# Antibody Fv variants against ribosomal protein bL17

The target was bacterial large ribosomal subunit protein bL17.

Target sequence: MSDLRKLGRRTDHRNAMLRNLVQSLLENGRIITSVTRAKEAQKLAEKMITLAKRGDLHARRQALAYIYNNDVVEKLFDEYGPQYKERNGGYTRVLKMGPRRGDATEMAILELV

Starting Fv, with heavy (HC) and light (LC) chains each numbered sequentially: VH: QVQLQESGPGLVKPSETLSLTCTVSGFSMLYKALHWVRQAPGKGLEWLGVIAVLYGPEYNTPFTSRLTISVDTSKNQFSLKLSSVTAADTAVYYCARDTHNYFAHWGQGTLVTVSS VL: EIVLTQSPDFQSVTPKEKVTITCRASQSVDNYLHWYQQKPDQSPKLLIKHASTLASGIPSRFSGSGSGTDFTLTINSLEAEDAATYYCQQDPGLVTTFGQGTKLEIK

None of these binders was made or assayed; all structures and binding effects are predictions.

## 1. HC Tyr55 to Phe

HC Tyr55, in CDR-H2, lay against target Met97, Arg100 and Met107 and hydrogen-bonded to the Met97 backbone. Phe was judged a large loss for predicted binding. The mutant could not be placed reliably, but removing the side chain's polar tip may have been the cost.

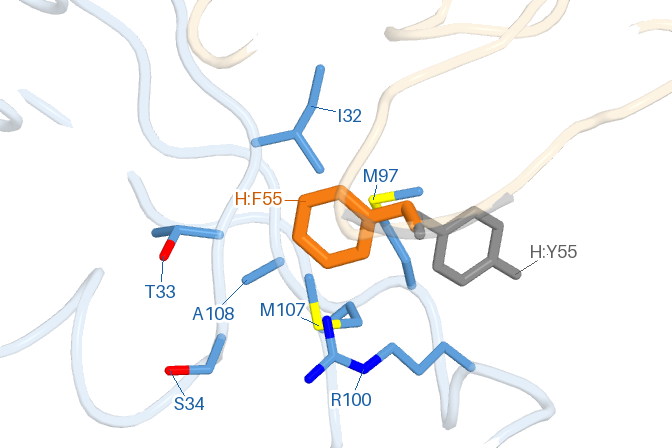
HC Tyr55 (gray) to Phe (orange), overlaid on the template's pose, with target Met97, Arg100 and Met107 (blue). Each close-up shows one of several predicted models, with close polar atoms joined by dashes; the text follows the consensus of the predictions, so the two can differ.

## 2. HC Tyr55 to Lys

Lys replaced the same tyrosine beside target Met97. Compared with the starting template, this mutant showed a large gain in predicted affinity and became the template. Lys kept the same neighbours without the hydrogen bond, suggesting that a flexible chain with a polar end suited the site.

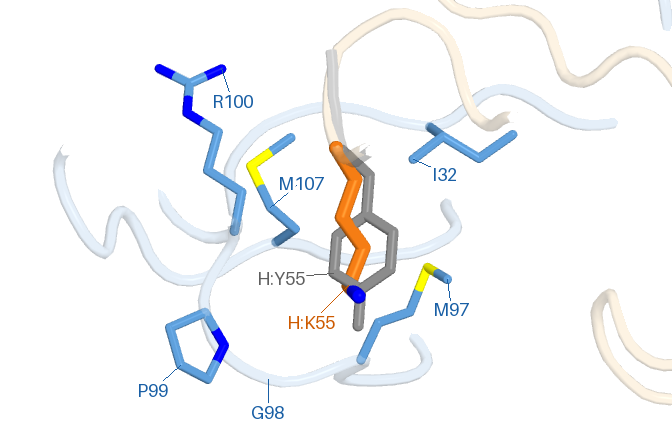
HC Tyr55 to Lys, with target Met97, Arg100 and Met107.

## 3. LC Leu94 to Trp

LC Leu94, in CDR-L3, rested on target Ile32, Met97 and Ile109. The Trp mutant was predicted to lose much affinity. Trp reached the same hydrophobic patch, and the LC Pro92 backbone gained a hydrogen bond to target Arg93. These contacts did not explain the loss; perhaps the indole was too bulky.

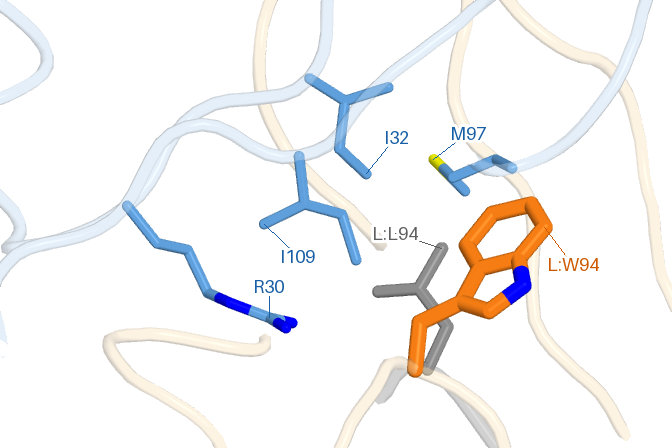
LC Leu94 to Trp, with target Ile32, Met97 and Ile109.

## 4. HC Leu54 to Val

The backbone of HC Leu54, in CDR-H2, hydrogen-bonded to target Arg100. Of the template and the Val mutant, the better predicted binder was the template. Val kept that bond and added contact with target Ile32 and Met107, leaving the loss without an obvious cause.

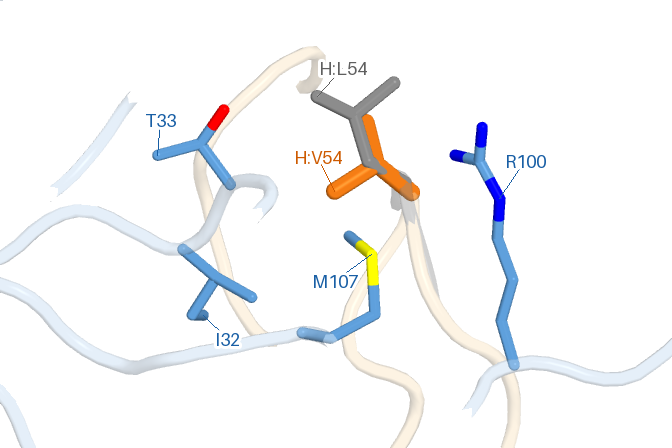
HC Leu54 to Val, with target Ile32, Arg100 and Met107.

## 5. LC Pro92 to Arg

LC Pro92, in CDR-L3, only grazed target Arg30 and Leu95. Arg counted as a gain for predicted binding and was carried forward. It found no stable partner, while hydrogen bonds from HC Asn101 to target Glu111 and LC Gly93 to target Arg30 disappeared. The contacts offered no explanation, though removing proline may have relaxed the loop.

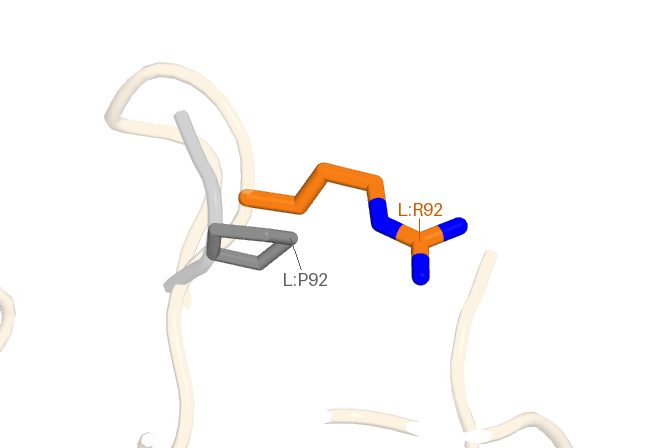
LC Pro92 to Arg, with no target residue near enough to draw.

## 6. LC Tyr32 to Thr and LC Gly93 to Leu

LC Tyr32, in CDR-L1, leaned on target Arg93, and LC Gly93 brushed target Arg30 and Ile109. Relative to the template, the double mutant gained predicted affinity, and both substitutions were kept. Thr made no lasting contact, whereas Leu met target Leu95. HC Lys32 and HC Arg97 formed salt bridges with target Glu27, and HC Tyr31 reached target Asn20. Added packing and charge pairing probably helped, though this mutant could not separate the two substitutions.

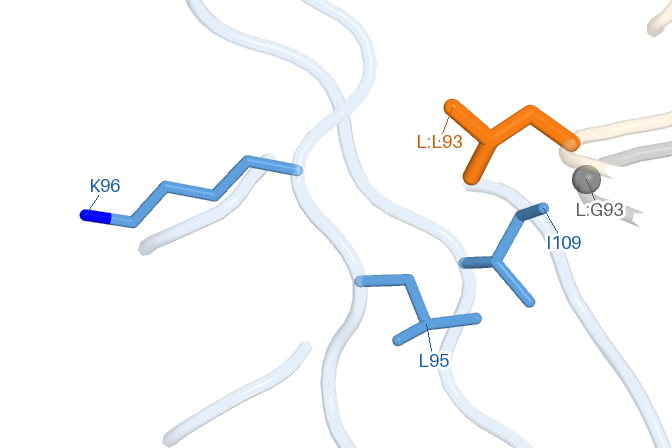
LC Gly93 to Leu, with target Leu95, Lys96 and Ile109.

## 7. HC Tyr31 to Met and HC His100 to Phe

HC Tyr31, in CDR-H1, covered target Asn20, Leu21 and Ile31 and paired backbones with Ile32. HC His100, in CDR-H3, touched target Gly29, Glu111 and Leu112, hydrogen-bonding to the Leu112 backbone. The mutant was expected to lose a great deal of affinity. Phe made backbone bonds to target Asn28 and Arg30, but the Leu112 bond, the Asn20 contact and both Glu27 bridges vanished. Either substitution could have been responsible.

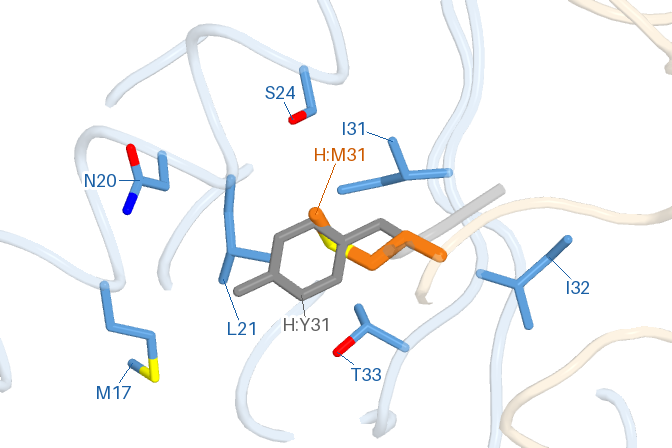
HC Tyr31 to Met, with target Asn20, Leu21 and Ile31.

## 8. HC Tyr31 to Leu and LC Leu94 to Asp

HC Tyr31 lay on the target helix at Asn20 and Leu21, and LC Leu94 on target Arg30, Ile32, Met97 and Ile109. Between template and mutant, the predictions strongly favored the template. No dependable binding mode emerged. A charge on the hydrophobic patch was a plausible cause, as was losing the aromatic ring.

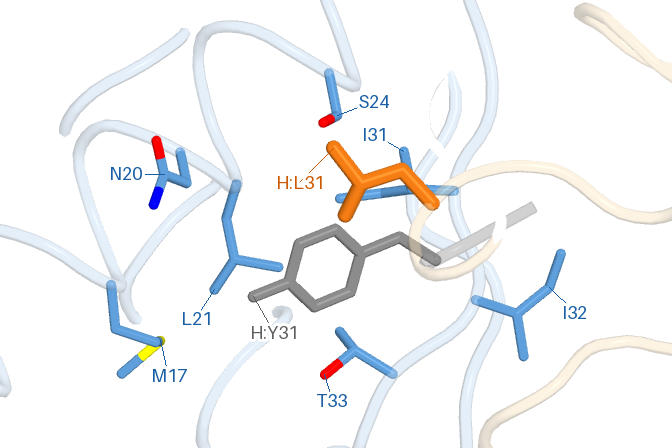
HC Tyr31 to Leu, overlaid on the template's pose, with target Asn20, Leu21 and Ile31.

## 9. HC Lys32 to Val and LC Leu93 to Gly

HC Lys32, in CDR-H1, paired with target Glu27 and touched Asn28, while LC Leu93 met target Leu95. Together the substitutions amounted to a large loss for modelled binding. Val still touched Asn28, but both Glu27 bridges broke, and Gly no longer reached Leu95. Lost charge pairing and lost packing may each have contributed.

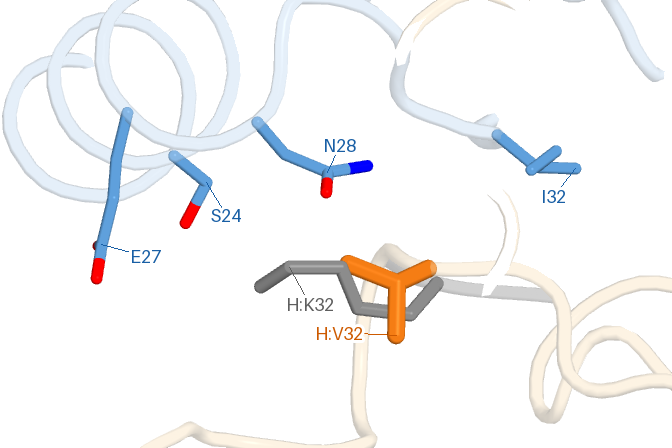
HC Lys32 to Val, with target Glu27 and Asn28.

## 10. LC Asp91 to Tyr

LC Asp91, in CDR-L3, formed a salt bridge with target Arg30. Against the template, the Tyr mutant showed lower computed affinity. Tyr hydrogen-bonded to Arg30 instead, and both bridges to target Glu27 were lost. A neutral partner for the arginine apparently fell short, even with added CDR-H3 contacts.

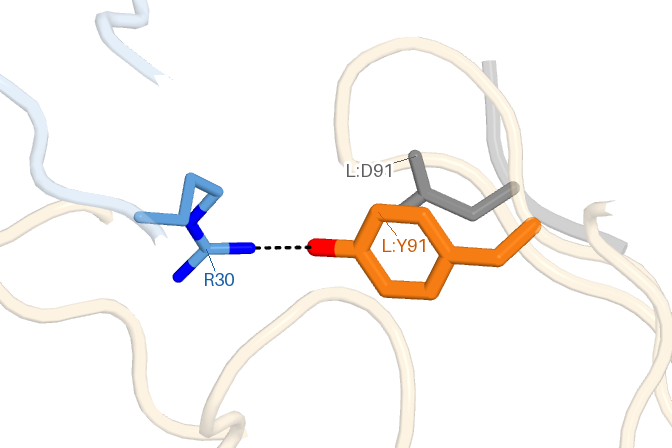
LC Asp91 to Tyr, with target Arg30.

## 11. HC Thr99 to Leu and HC Asn101 to Gln

In CDR-H3, the HC Thr99 backbone hydrogen-bonded to target Asn28, and HC Asn101 skimmed target Arg30 and Glu111. The mutant was predicted to roughly match the affinity of the template, which was retained. Leu rested against Asn28, while Gln touched Arg30 and hydrogen-bonded to Glu111. Losses elsewhere, including the bridge from HC Arg97 to target Glu27, may have offset these gains.

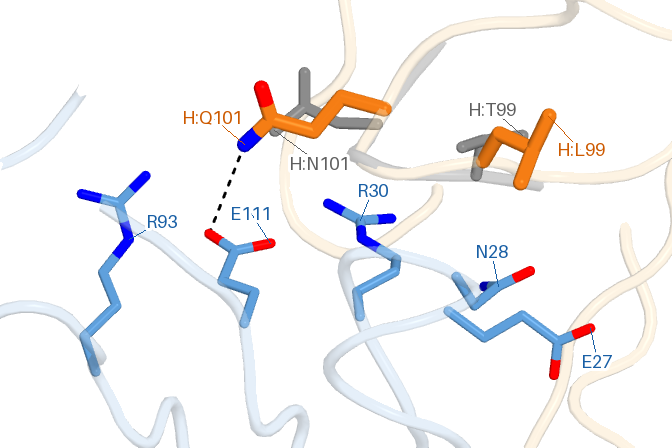
HC Thr99 to Leu and HC Asn101 to Gln, with target Asn28, Arg30 and Glu111.

## 12. HC Ala33 to Phe

HC Ala33, in CDR-H1, scarcely reached target Ile32. Of the two designs, the template was by far the better modelled binder. Phe pressed against target Arg30, Ile31 and Ile32, but HC Tyr31 lost its backbone bond to Ile32 and HC Lys32 its salt bridge. The ring probably wedged the loop away from the target strand.

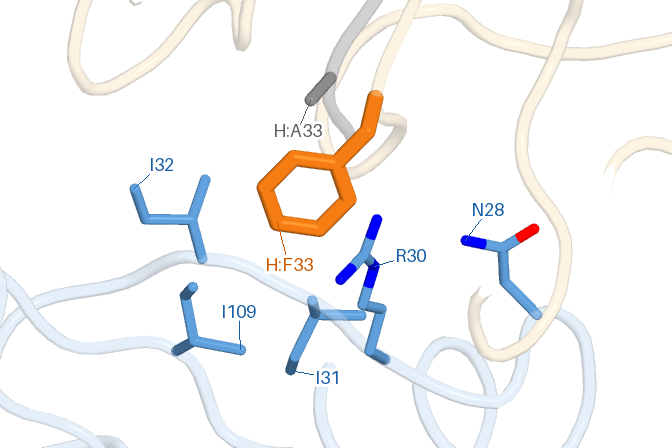
HC Ala33 to Phe, with target Arg30, Ile31 and Ile32.

## 13. HC Ala52 to Ser

HC Ala52, in CDR-H2, sat against target Ile32. Ser was essentially a non-event for predicted binding and was not adopted. It kept that contact without adding a hydrogen bond to the target, so either small residue seemed to fit.

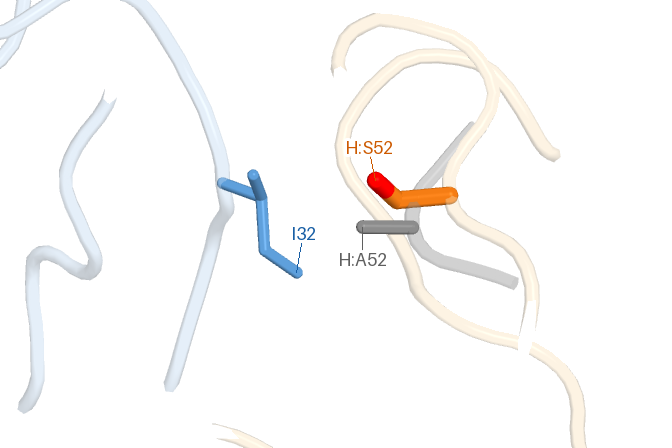
HC Ala52 to Ser, with target Ile32.

## 14. LC Leu94 to Glu

LC Leu94 contacted target Arg30, Ile32, Met97 and Ile109. The Glu mutant was predicted to lose affinity sharply, and no trustworthy complex was obtained. Burying a carboxylate on this mostly nonpolar surface was probably costly despite the nearby arginine, consistent with the Asp in mutant 8.

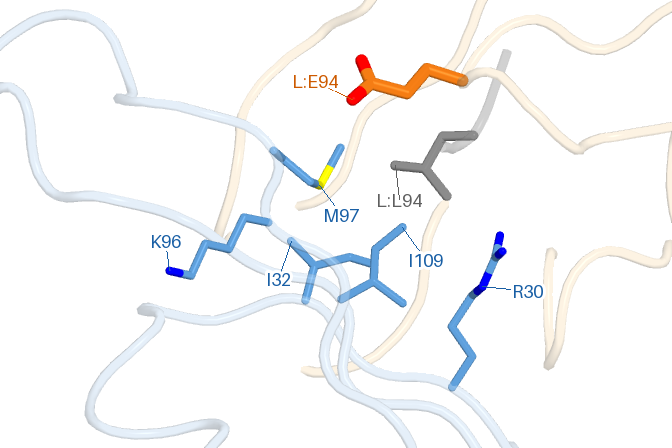
LC Leu94 to Glu, overlaid on the template's pose, with target Arg30, Ile32, Met97 and Ile109.

## 15. LC Arg92 to Lys

LC Arg92 had no persistent partner on the target. Compared with the template, the Lys mutant showed about the same predicted affinity and was not kept. Lys likewise made no stable contact, and the exchange seemed tolerated even though HC Arg97 lost its bridge to target Glu27.

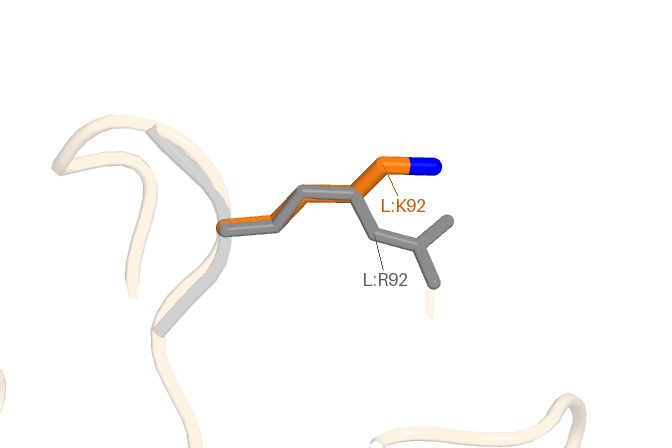
LC Arg92 to Lys, with no target residue near enough to draw.

## Final design and what the predictions favored

Mutant 6 was the best design, predicted to bind far better than the start, with a confidently modelled interface. It carried HC Tyr55 to Lys, LC Tyr32 to Thr, LC Pro92 to Arg and LC Gly93 to Leu.

Final Fv: VH: QVQLQESGPGLVKPSETLSLTCTVSGFSMLYKALHWVRQAPGKGLEWLGVIAVLKGPEYNTPFTSRLTISVDTSKNQFSLKLSSVTAADTAVYYCARDTHNYFAHWGQGTLVTVSS VL: EIVLTQSPDFQSVTPKEKVTITCRASQSVDNTLHWYQQKPDQSPKLLIKHASTLASGIPSRFSGSGSGTDFTLTINSLEAEDAATYYCQQDRLLVTTFGQGTKLEIK

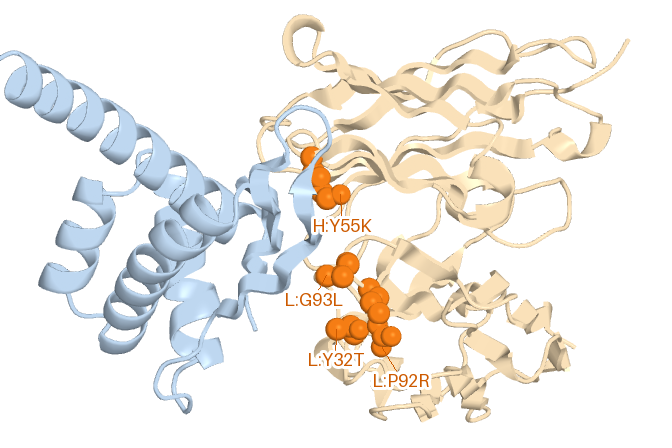
The final complex, with the target pale blue, the binder pale orange and the substituted side chains as orange spheres.

On the target's hydrophobic strands, the predictions favored leucines: LC Leu94 over target Ile32, Met97 and Ile109, and probably LC Leu93 against target Leu95. Beside target Met97, Arg100 and Met107, Lys was preferred at HC 55 and Leu at HC 54.

Elsewhere they favored complementary charges, with HC Lys32 and HC Arg97 facing target Glu27, and HC Asp98 and LC Asp91 facing target Arg30. HC Tyr31 and HC His100 supplied ring packing and hydrogen bonds, although they, like HC 32 and LC 93, were changed only in double mutants. HC 33 was better left small, HC 52 accepted Ala or Ser, and LC 92 accepted Arg or Lys.

The substitutions to avoid, by these predictions, were an acid or Trp at LC 94, Phe at HC 33 or HC 55 and, less severely, Val at HC 54 or Tyr at LC 91.